Researcher: How does a small helical binder cover a patch of nonpolar side chains while also accommodating the acidic residues and polar loop beside it? That is the problem posed by this site on the FAS1 domain of putative fasciclin-like arabinogalactan protein 20 from Arabidopsis thaliana.

The target sequence is: PVNRFNIFESASRLLMSRGFVIIATFLALQLEDNTSGNDTKITVFAPIDEAIPNPTTKFSDYVTIFRGHVVSQLLLWKDLQKFAKEGSILQTVLKGYEIEISLSGDILLLNGVPLIYPDLYVNDWIAVHGFNQMI

The starting 73-residue minibinder is: SKVLQRLLNQVIKLVRQYPKAKGKKKKRRIVKKLRKVFRKAEKQAPIVKTERAKKVLNFILEIKEYLMAKIKH

In silico complex, binder last:
């Protein structure tokens, strides 16, 4: 099995440097529940730090936010465009929370939120796309 | 914030080391190092000026409470 810390380390490092510190920390520490063991590929729809609200009651609010921005499959920009054409809905790792993909002209929207930085980081195990808002 | 990023990277490193540490003595040493890093982060409060830096600092302090509670038990 591949060492997942090594796989996500470079993604986390890039995100840390680009103002996605909160998401980067979750990737580096793997703070979501580990539901699959060994070979799960993921896509992260990463909001910038300013877009993530401070928790009002407890740290688990961050965990909920993170889980709502992750899907358990590898989706590059080209895959997202195909899904938008088909009107596809993505299941996030947050049970009961879905992402609807659509187009407004040439702009890809996830739950109505524009994708700003497509393919911000991509390897065989993880794709990261950047957003200025929460999805 | 490069200081806050550096401190957070130190937190991440120590948290990843904690479950790998063999023995109660080594685990306590890691906790002591974590507390020191968090104290350094707390000292950034009067220094940070931008809303982005304040957001990151708040996140560091929130994760402190979560992590320290997990480690204690």
């Amino acid at each position: 099995p591949v060492n997942r810390f090594n796989i996500f380390e470079s993604a986390s490092r890039l995100l840390m440097s680009r103002g996605f510190v909160i998401i980067a920390t979750f990737l580096a520490l793997q703070l979501e529940d580990n539901t699959s063991g060994n070979d799960t590929k993921i896509t992260v729809f990463a909001p910038i730090d300013e877009a993530i609200p401070n928790p009002t009651t407890k740290f688990s609010d961050y965990v909920t936010i993170f889980r709502g921005h992750v899907v358990s499959q590898l989706l590059l920009w080209k895959d997202l465009q195909k899904f938008a054409k088909e009107g596809s809905i993505l299941q996030t790792v947050l049970k009961g929370y879905e992402i609807e993909i659509s187009l407004s002209g040439d702009i890809l929207l996830l739950n109505g939120v524009p994708l700003i930085y497509p393919d911000l980081y991509v390897n065989d195990w993880i794709a990261v796309h950047g957003f200025n808002q929460m999805i | 914030s490069k200081v806050l990023q550096r401190l957070l990277n130190q937190v991440i490193k120590l948290v990843r080391q904690y479950p790998k540490a063999k023995g109660k003595k080594k685990k306590r040493r890691i906790v002591k190092k974590l507390r020191k890093v968090f104290r350094k982060a707390e000292k950034q409060a009067p220094i940070v000026k931008t809303e982005r830096a304040k957001k990151v600092l708040n996140f560091i302090l929130e994760i402190k409470e979560y992590l320290m509670a997990k480690i204690k038990h």

Modeller: The binder faces the site with helix 1, including positions 5 to 16, and helix 3, including positions 51 to 66. All structures and binding effects here are predictions, with no binder made or tested. Each variant is compared with the parent sequence, the best design up to that point.

Researcher: What do the binder mutations R16V and E62M do together?

Modeller: R16 rests against target F5, and E62 against target Y62. The pair is predicted to be tolerated, leaving the parent sequence unchanged. V16 meets target E32, while M62 spreads over target P55, K58, F59 and Y62, a broader contact that brings no net gain.

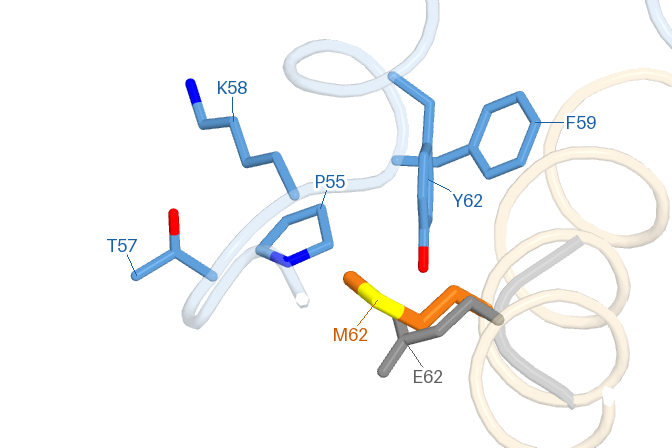
E62M, with the old side chain gray, the new one orange, and target P55, K58, F59 and Y62 blue. The close-ups each come from a single predicted structure, whose polar contacts are dashed; only those that persist from model to model count as bonds in the text.

Researcher: And L8S with K55Y?

Modeller: L8 touches target M16. K55 lies against target D49 and hydrogen-bonds to target N54 and the I52 backbone. This variant is predicted to be damaging. S8 still reaches M16, and Y55 contacts target E50, N54 and P55 without those bonds. Either the lost bonds or serine's polarity could be responsible.

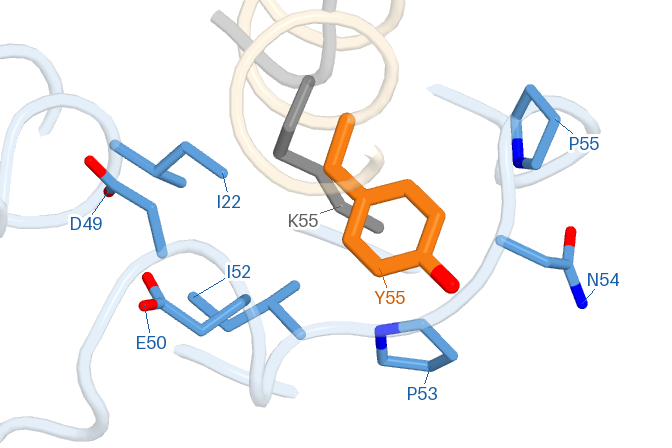
K55Y beside target D49, E50, I52, N54 and P55.

Researcher: What about F59T and Y66F?

Modeller: Binder F59 sits among target I22, T25, F26, F59 and Y62, and binder Y66 touches target F59. The combination is predicted to be damaging. F66 keeps its contact, but T59 reaches only target T25 and F26, so an underfilled hydrophobic patch is the likely cause.

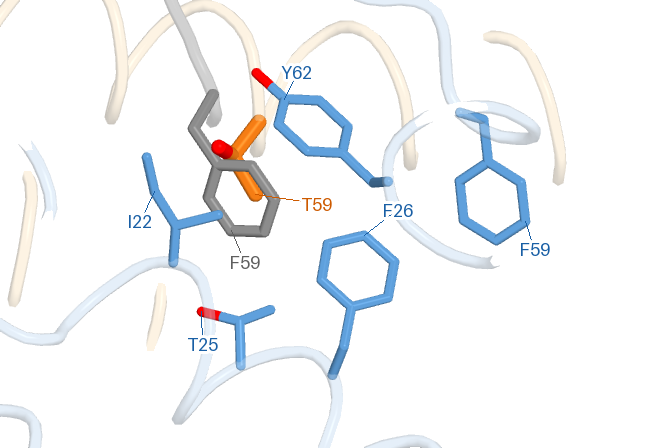
F59T among target I22, T25, F26, F59 and Y62.

Researcher: How do R16M and N58V fare?

Modeller: R16 contacts target F5, and N58 hydrogen-bonds to target N54. Changing both is predicted to be severely damaging. The binder cannot be placed reliably, so contacts offer no explanation.

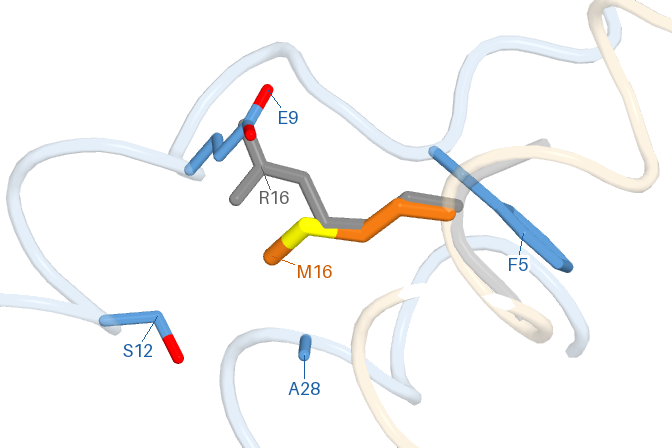
R16M near target F5, E9 and A28, with the old binder laid onto the new pose.

Researcher: What does L8V do alone?

Modeller: L8 leans on target M16. Valine is predicted to be advantageous and enters the parent sequence. It touches both M16 and target V21, suggesting that a compact, branched side chain fits this nonpolar surface better. Binder R16 and K55 also gain hydrogen bonds to the target backbone.

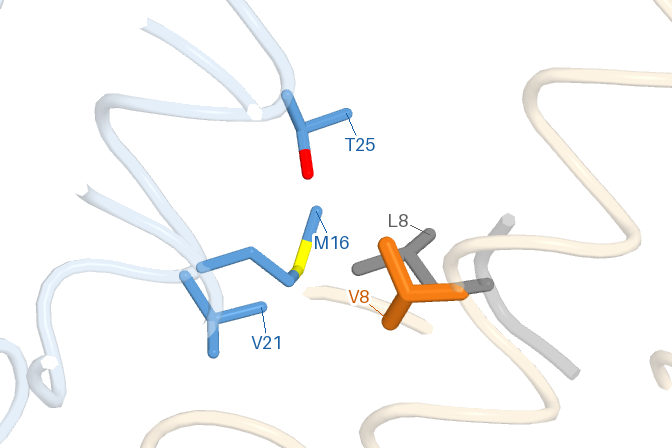
L8V beside target M16, V21 and T25.

Researcher: And Q5T with N58H?

Modeller: Q5 only grazes target M16 and S17, while N58 now touches target N54 and hydrogen-bonds to target Y62. The pair is predicted to be slightly advantageous, and both are carried forward. T5 settles against M16. H58 bonds to the backbone of target P55 and T57 and contacts target T56 and Y62. Either closer fit may help.

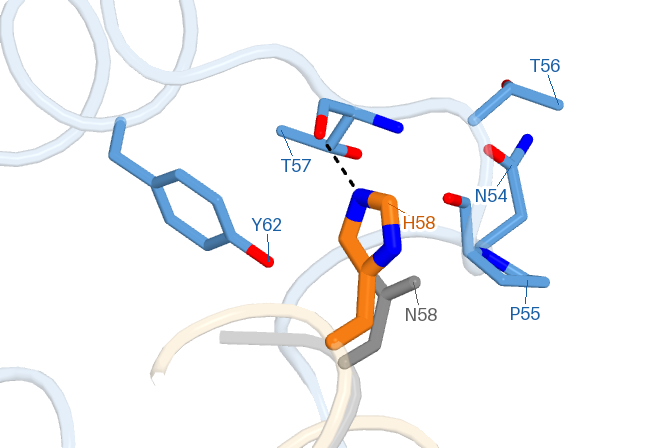
N58H beside target N54, P55, T56, T57 and Y62.

Researcher: What happens with R16A and E62Y?

Modeller: R16 now forms a salt bridge with target E9 and bonds to the target A28 backbone. E62 touches target K58 and Y62 and bonds to the target F59 backbone. These mutations are predicted to be damaging. The new tyrosine bonds to the backbone of target F59 and S60, but A16 has no stable partner. Losing arginine's reach may matter, though tyrosine's bulk could too.

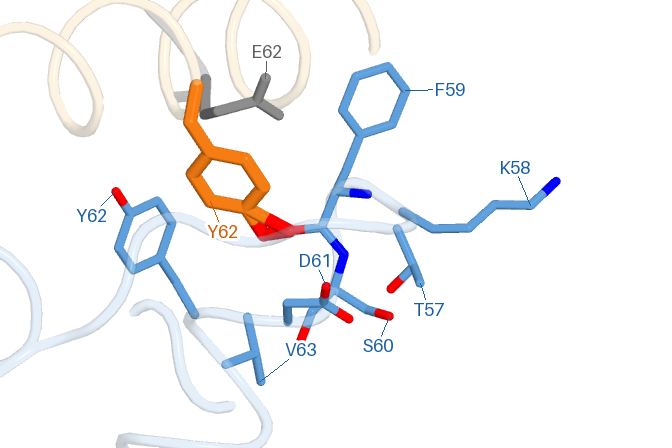
E62Y near target K58, F59, S60 and Y62.

Researcher: What about R52A?

Modeller: R52 lies along target D49 and E50, forming a salt bridge with D49. Alanine is predicted to be tolerated, and the parent sequence stands. A52 and neighbouring binder E51 both touch E50, and the salt bridge appears dispensable.

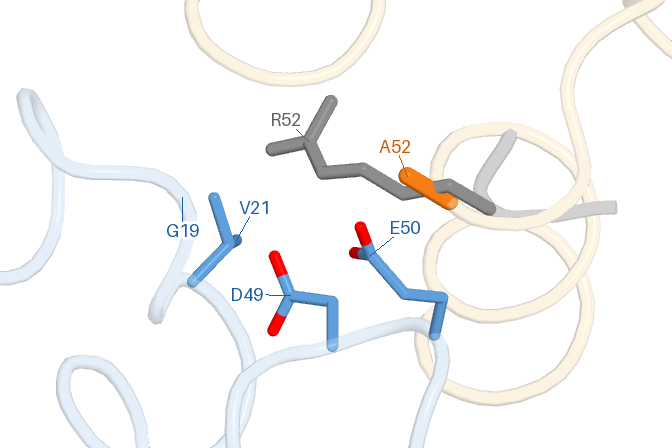
R52A near target G19, V21, D49 and E50.

Researcher: And R52S?

Modeller: It replaces the same arginine beside target D49 and E50, and is predicted to be tolerated too, without being adopted. Serine touches only E50, and its hydroxyl seems to add nothing over alanine.

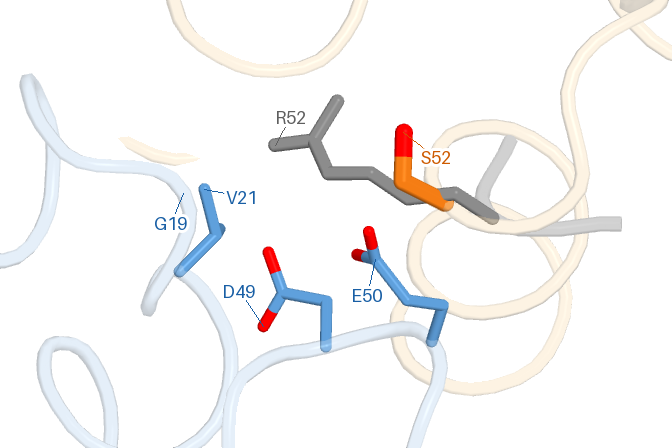
R52S beside target D49 and E50.

Researcher: How do F59W and Y66W compare with the parent sequence?

Modeller: Binder F59 contacts target I22, T25, F26 and Y62, while Y66 meets target L31 and F59. The two tryptophans are predicted to be damaging. W66 keeps its partners, and W59 adds target L31, F59 and a hydrogen bond to T25. However, binder T5, V8 and R52 each lose a contact, so the extra bulk may disturb the fit elsewhere.

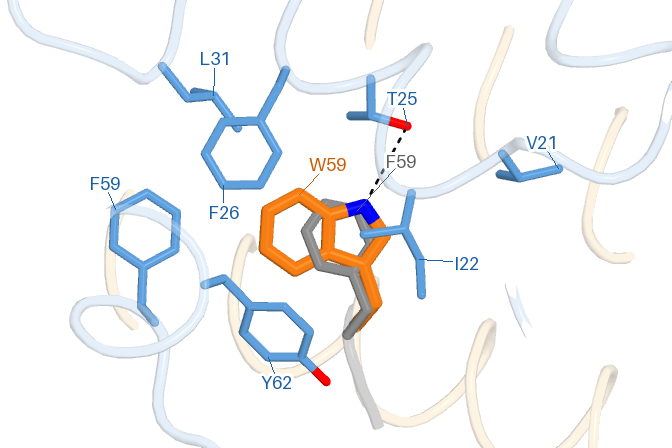
F59W among target I22, T25, F26, L31, F59 and Y62.

Researcher: What does R52N do?

Modeller: Arginine's salt bridge to target D49 is removed again. The mutation is predicted to be tolerated and is not retained. N52 merely brushes target D49 and E50, further suggesting that close contact here is unnecessary.

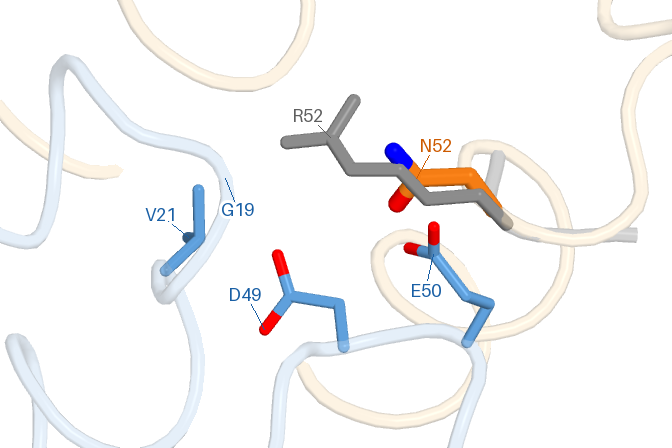
R52N beside target D49 and E50.

Researcher: And R16K with E62S?

Modeller: R16 engages target E9 and A28, and E62 engages target K58, F59 and Y62. This pair is predicted to be tolerated, so the parent sequence stays. K16 rests on target F5, and S62 keeps only Y62. Neither original side chain appears essential.

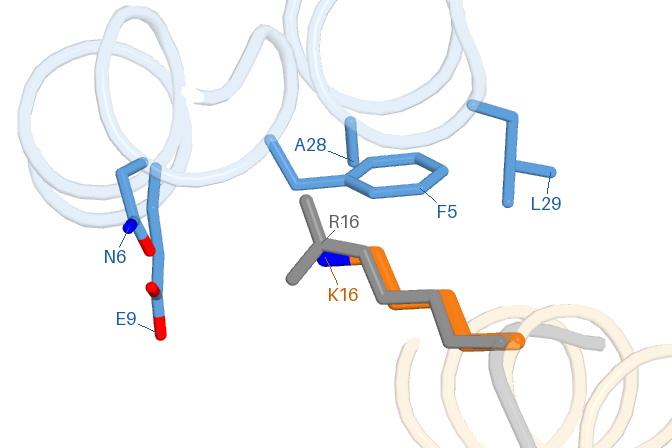
R16K near target F5, E9 and A28.

Researcher: How about R52H?

Modeller: The arginine contacts target D49 and E50, and histidine in its place is predicted to be damaging. H52 touches both and hydrogen-bonds to D49, so local contacts do not explain the result. Binder R16 and K55 each lose a bond to the target backbone, perhaps because the rigid ring shifts the fit.

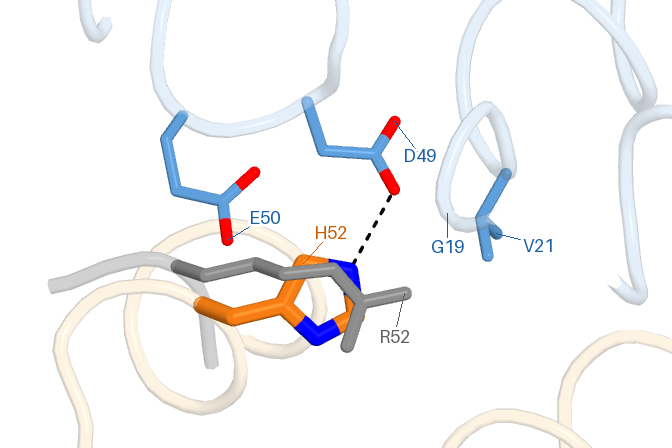
R52H beside target D49 and E50.

Researcher: What do R29K and E65D change?

Modeller: Neither R29, on helix 2, nor E65 has a lasting contact with the target. The variant is predicted to be tolerated and is not carried forward. Both replacements keep their charge and stay off the interface, which probably explains the lack of effect.

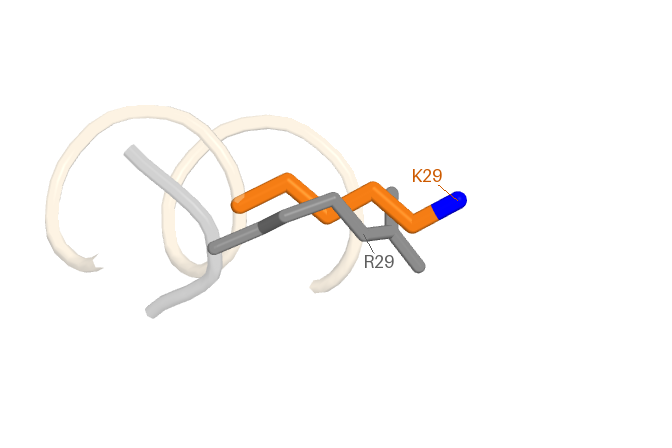
R29K, with no target residue close enough to draw.

Researcher: And V8F with H58L?

Modeller: V8 touches target M16, V21 and T25, while H58 bonds to the backbone of target P55 and T57. Together the mutations are predicted to be strongly damaging. F8 keeps the same neighbours but may crowd them. L58 touches target N54 and P55, but its side chain cannot hydrogen-bond. Either could account for the loss.

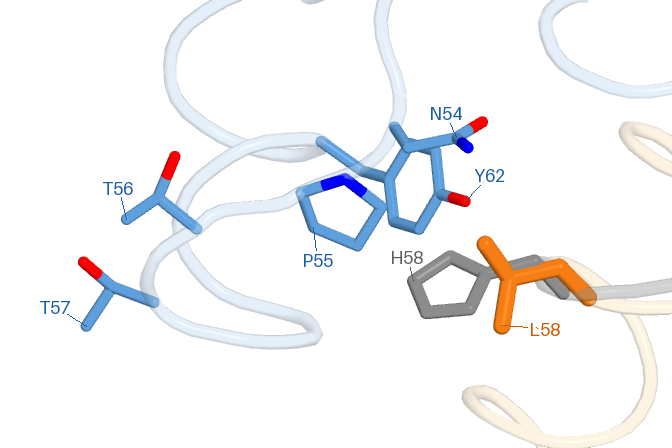
H58L beside target N54, P55, T56, T57 and Y62.

Researcher: What about R52A combined with I63M?

Modeller: R52 lies against target D49 and E50, and I63 touches only target F59. This variant is predicted to be advantageous and becomes the parent sequence. A52 keeps E50, while M63 spans target T25 and F59. Since R52A alone is neutral, the gain probably comes from methionine, whose flexible chain reaches farther across the patch.

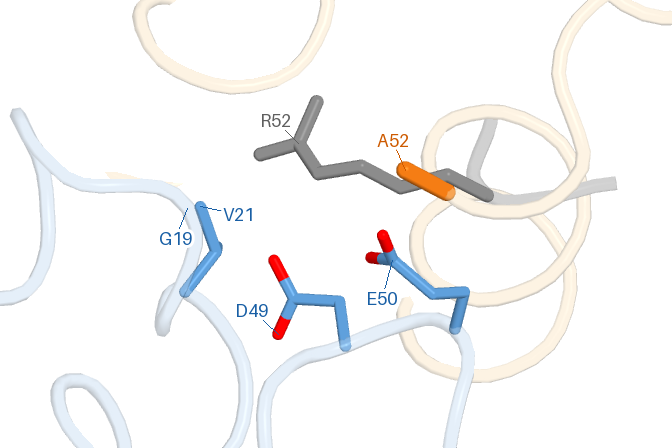
R52A near target G19, V21, D49 and E50.

Researcher: What does K55E do?

Modeller: K55 runs along target D49, E50, I52 and N54, bonding to the backbone of E50 and I52. Reversing its charge is predicted to be damaging. E55 touches only target P53. Glutamate cannot donate hydrogen bonds to backbone carbonyls, and the nearby acids probably repel it.

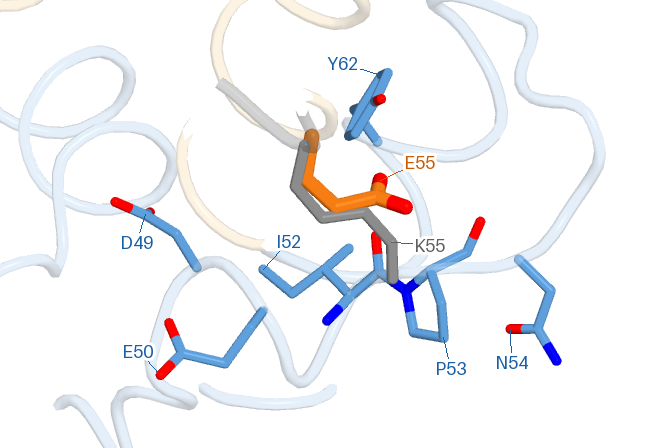
K55E near target D49, E50, I52, P53 and N54.

Researcher: And I12Y?

Modeller: I12 nestles against target T25, A28 and L29. Tyrosine is predicted to be severely damaging. It keeps A28 but trades the others for target F5, while binder V8 loses target M16 and binder V15 loses L29. The ring is probably too large to fit between the helices.

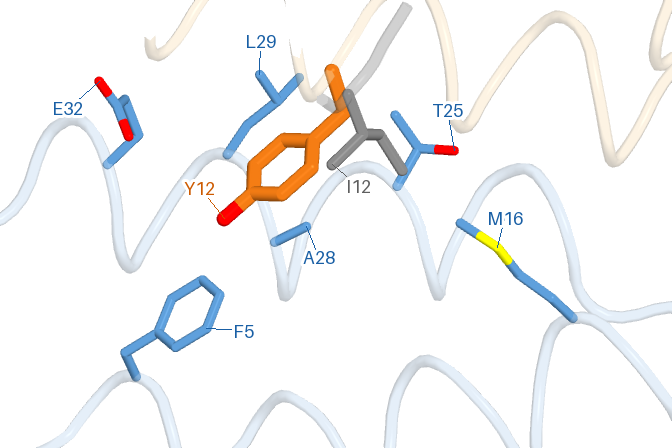
I12Y among target F5, M16, T25, A28 and L29.

Researcher: Which design ranks highest overall?

Modeller: The one carrying Q5T, L8V, R52A, N58H and I63M. It is predicted to be far better than the start, and its interface is modelled with confidence.

Its sequence is: SKVLTRLVNQVIKLVRQYPKAKGKKKKRRIVKKLRKVFRKAEKQAPIVKTEAAKKVLHFILEMKEYLMAKIKH

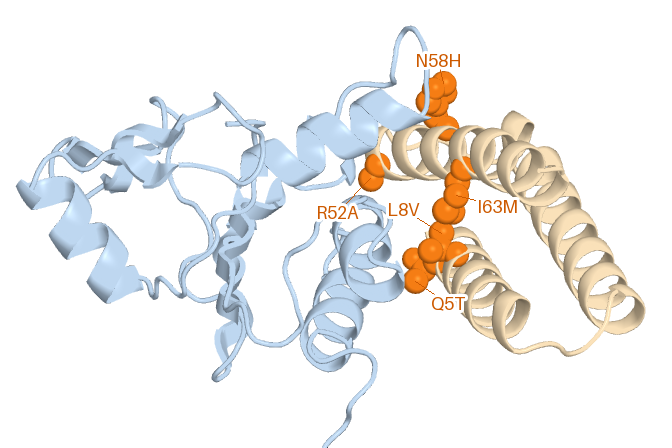
The final complex, with the target pale blue, the binder pale orange and side chains that differ from the start as orange spheres.

Researcher: So what does this target want from a binder?

Modeller: On helix 1, the predictions favor compact, branched hydrophobic residues: V8 against target M16 and V21, and I12 against target T25, A28 and L29. On helix 3, they favor phenylalanine at 59 in the aromatic patch, with methionine at 63 reaching target T25 and F59. At the polar edge, they favor hydrogen-bond donors: lysine at 55 beside target D49 and E50 and, more tentatively, histidine at 58 along the loop.

Binder positions 16, 52 and 62 accept several substitutions, and the salt bridges at 16 and 52 appear optional. The predictions argue against tyrosine at 12, histidine at 52 and glutamate at 55. Paired mutations also suggest avoiding serine or a large ring at 8, a nonpolar residue at 58, and a much smaller or larger one at 59. Matching size and satisfying the target's backbone seem to matter more than simply adding contacts.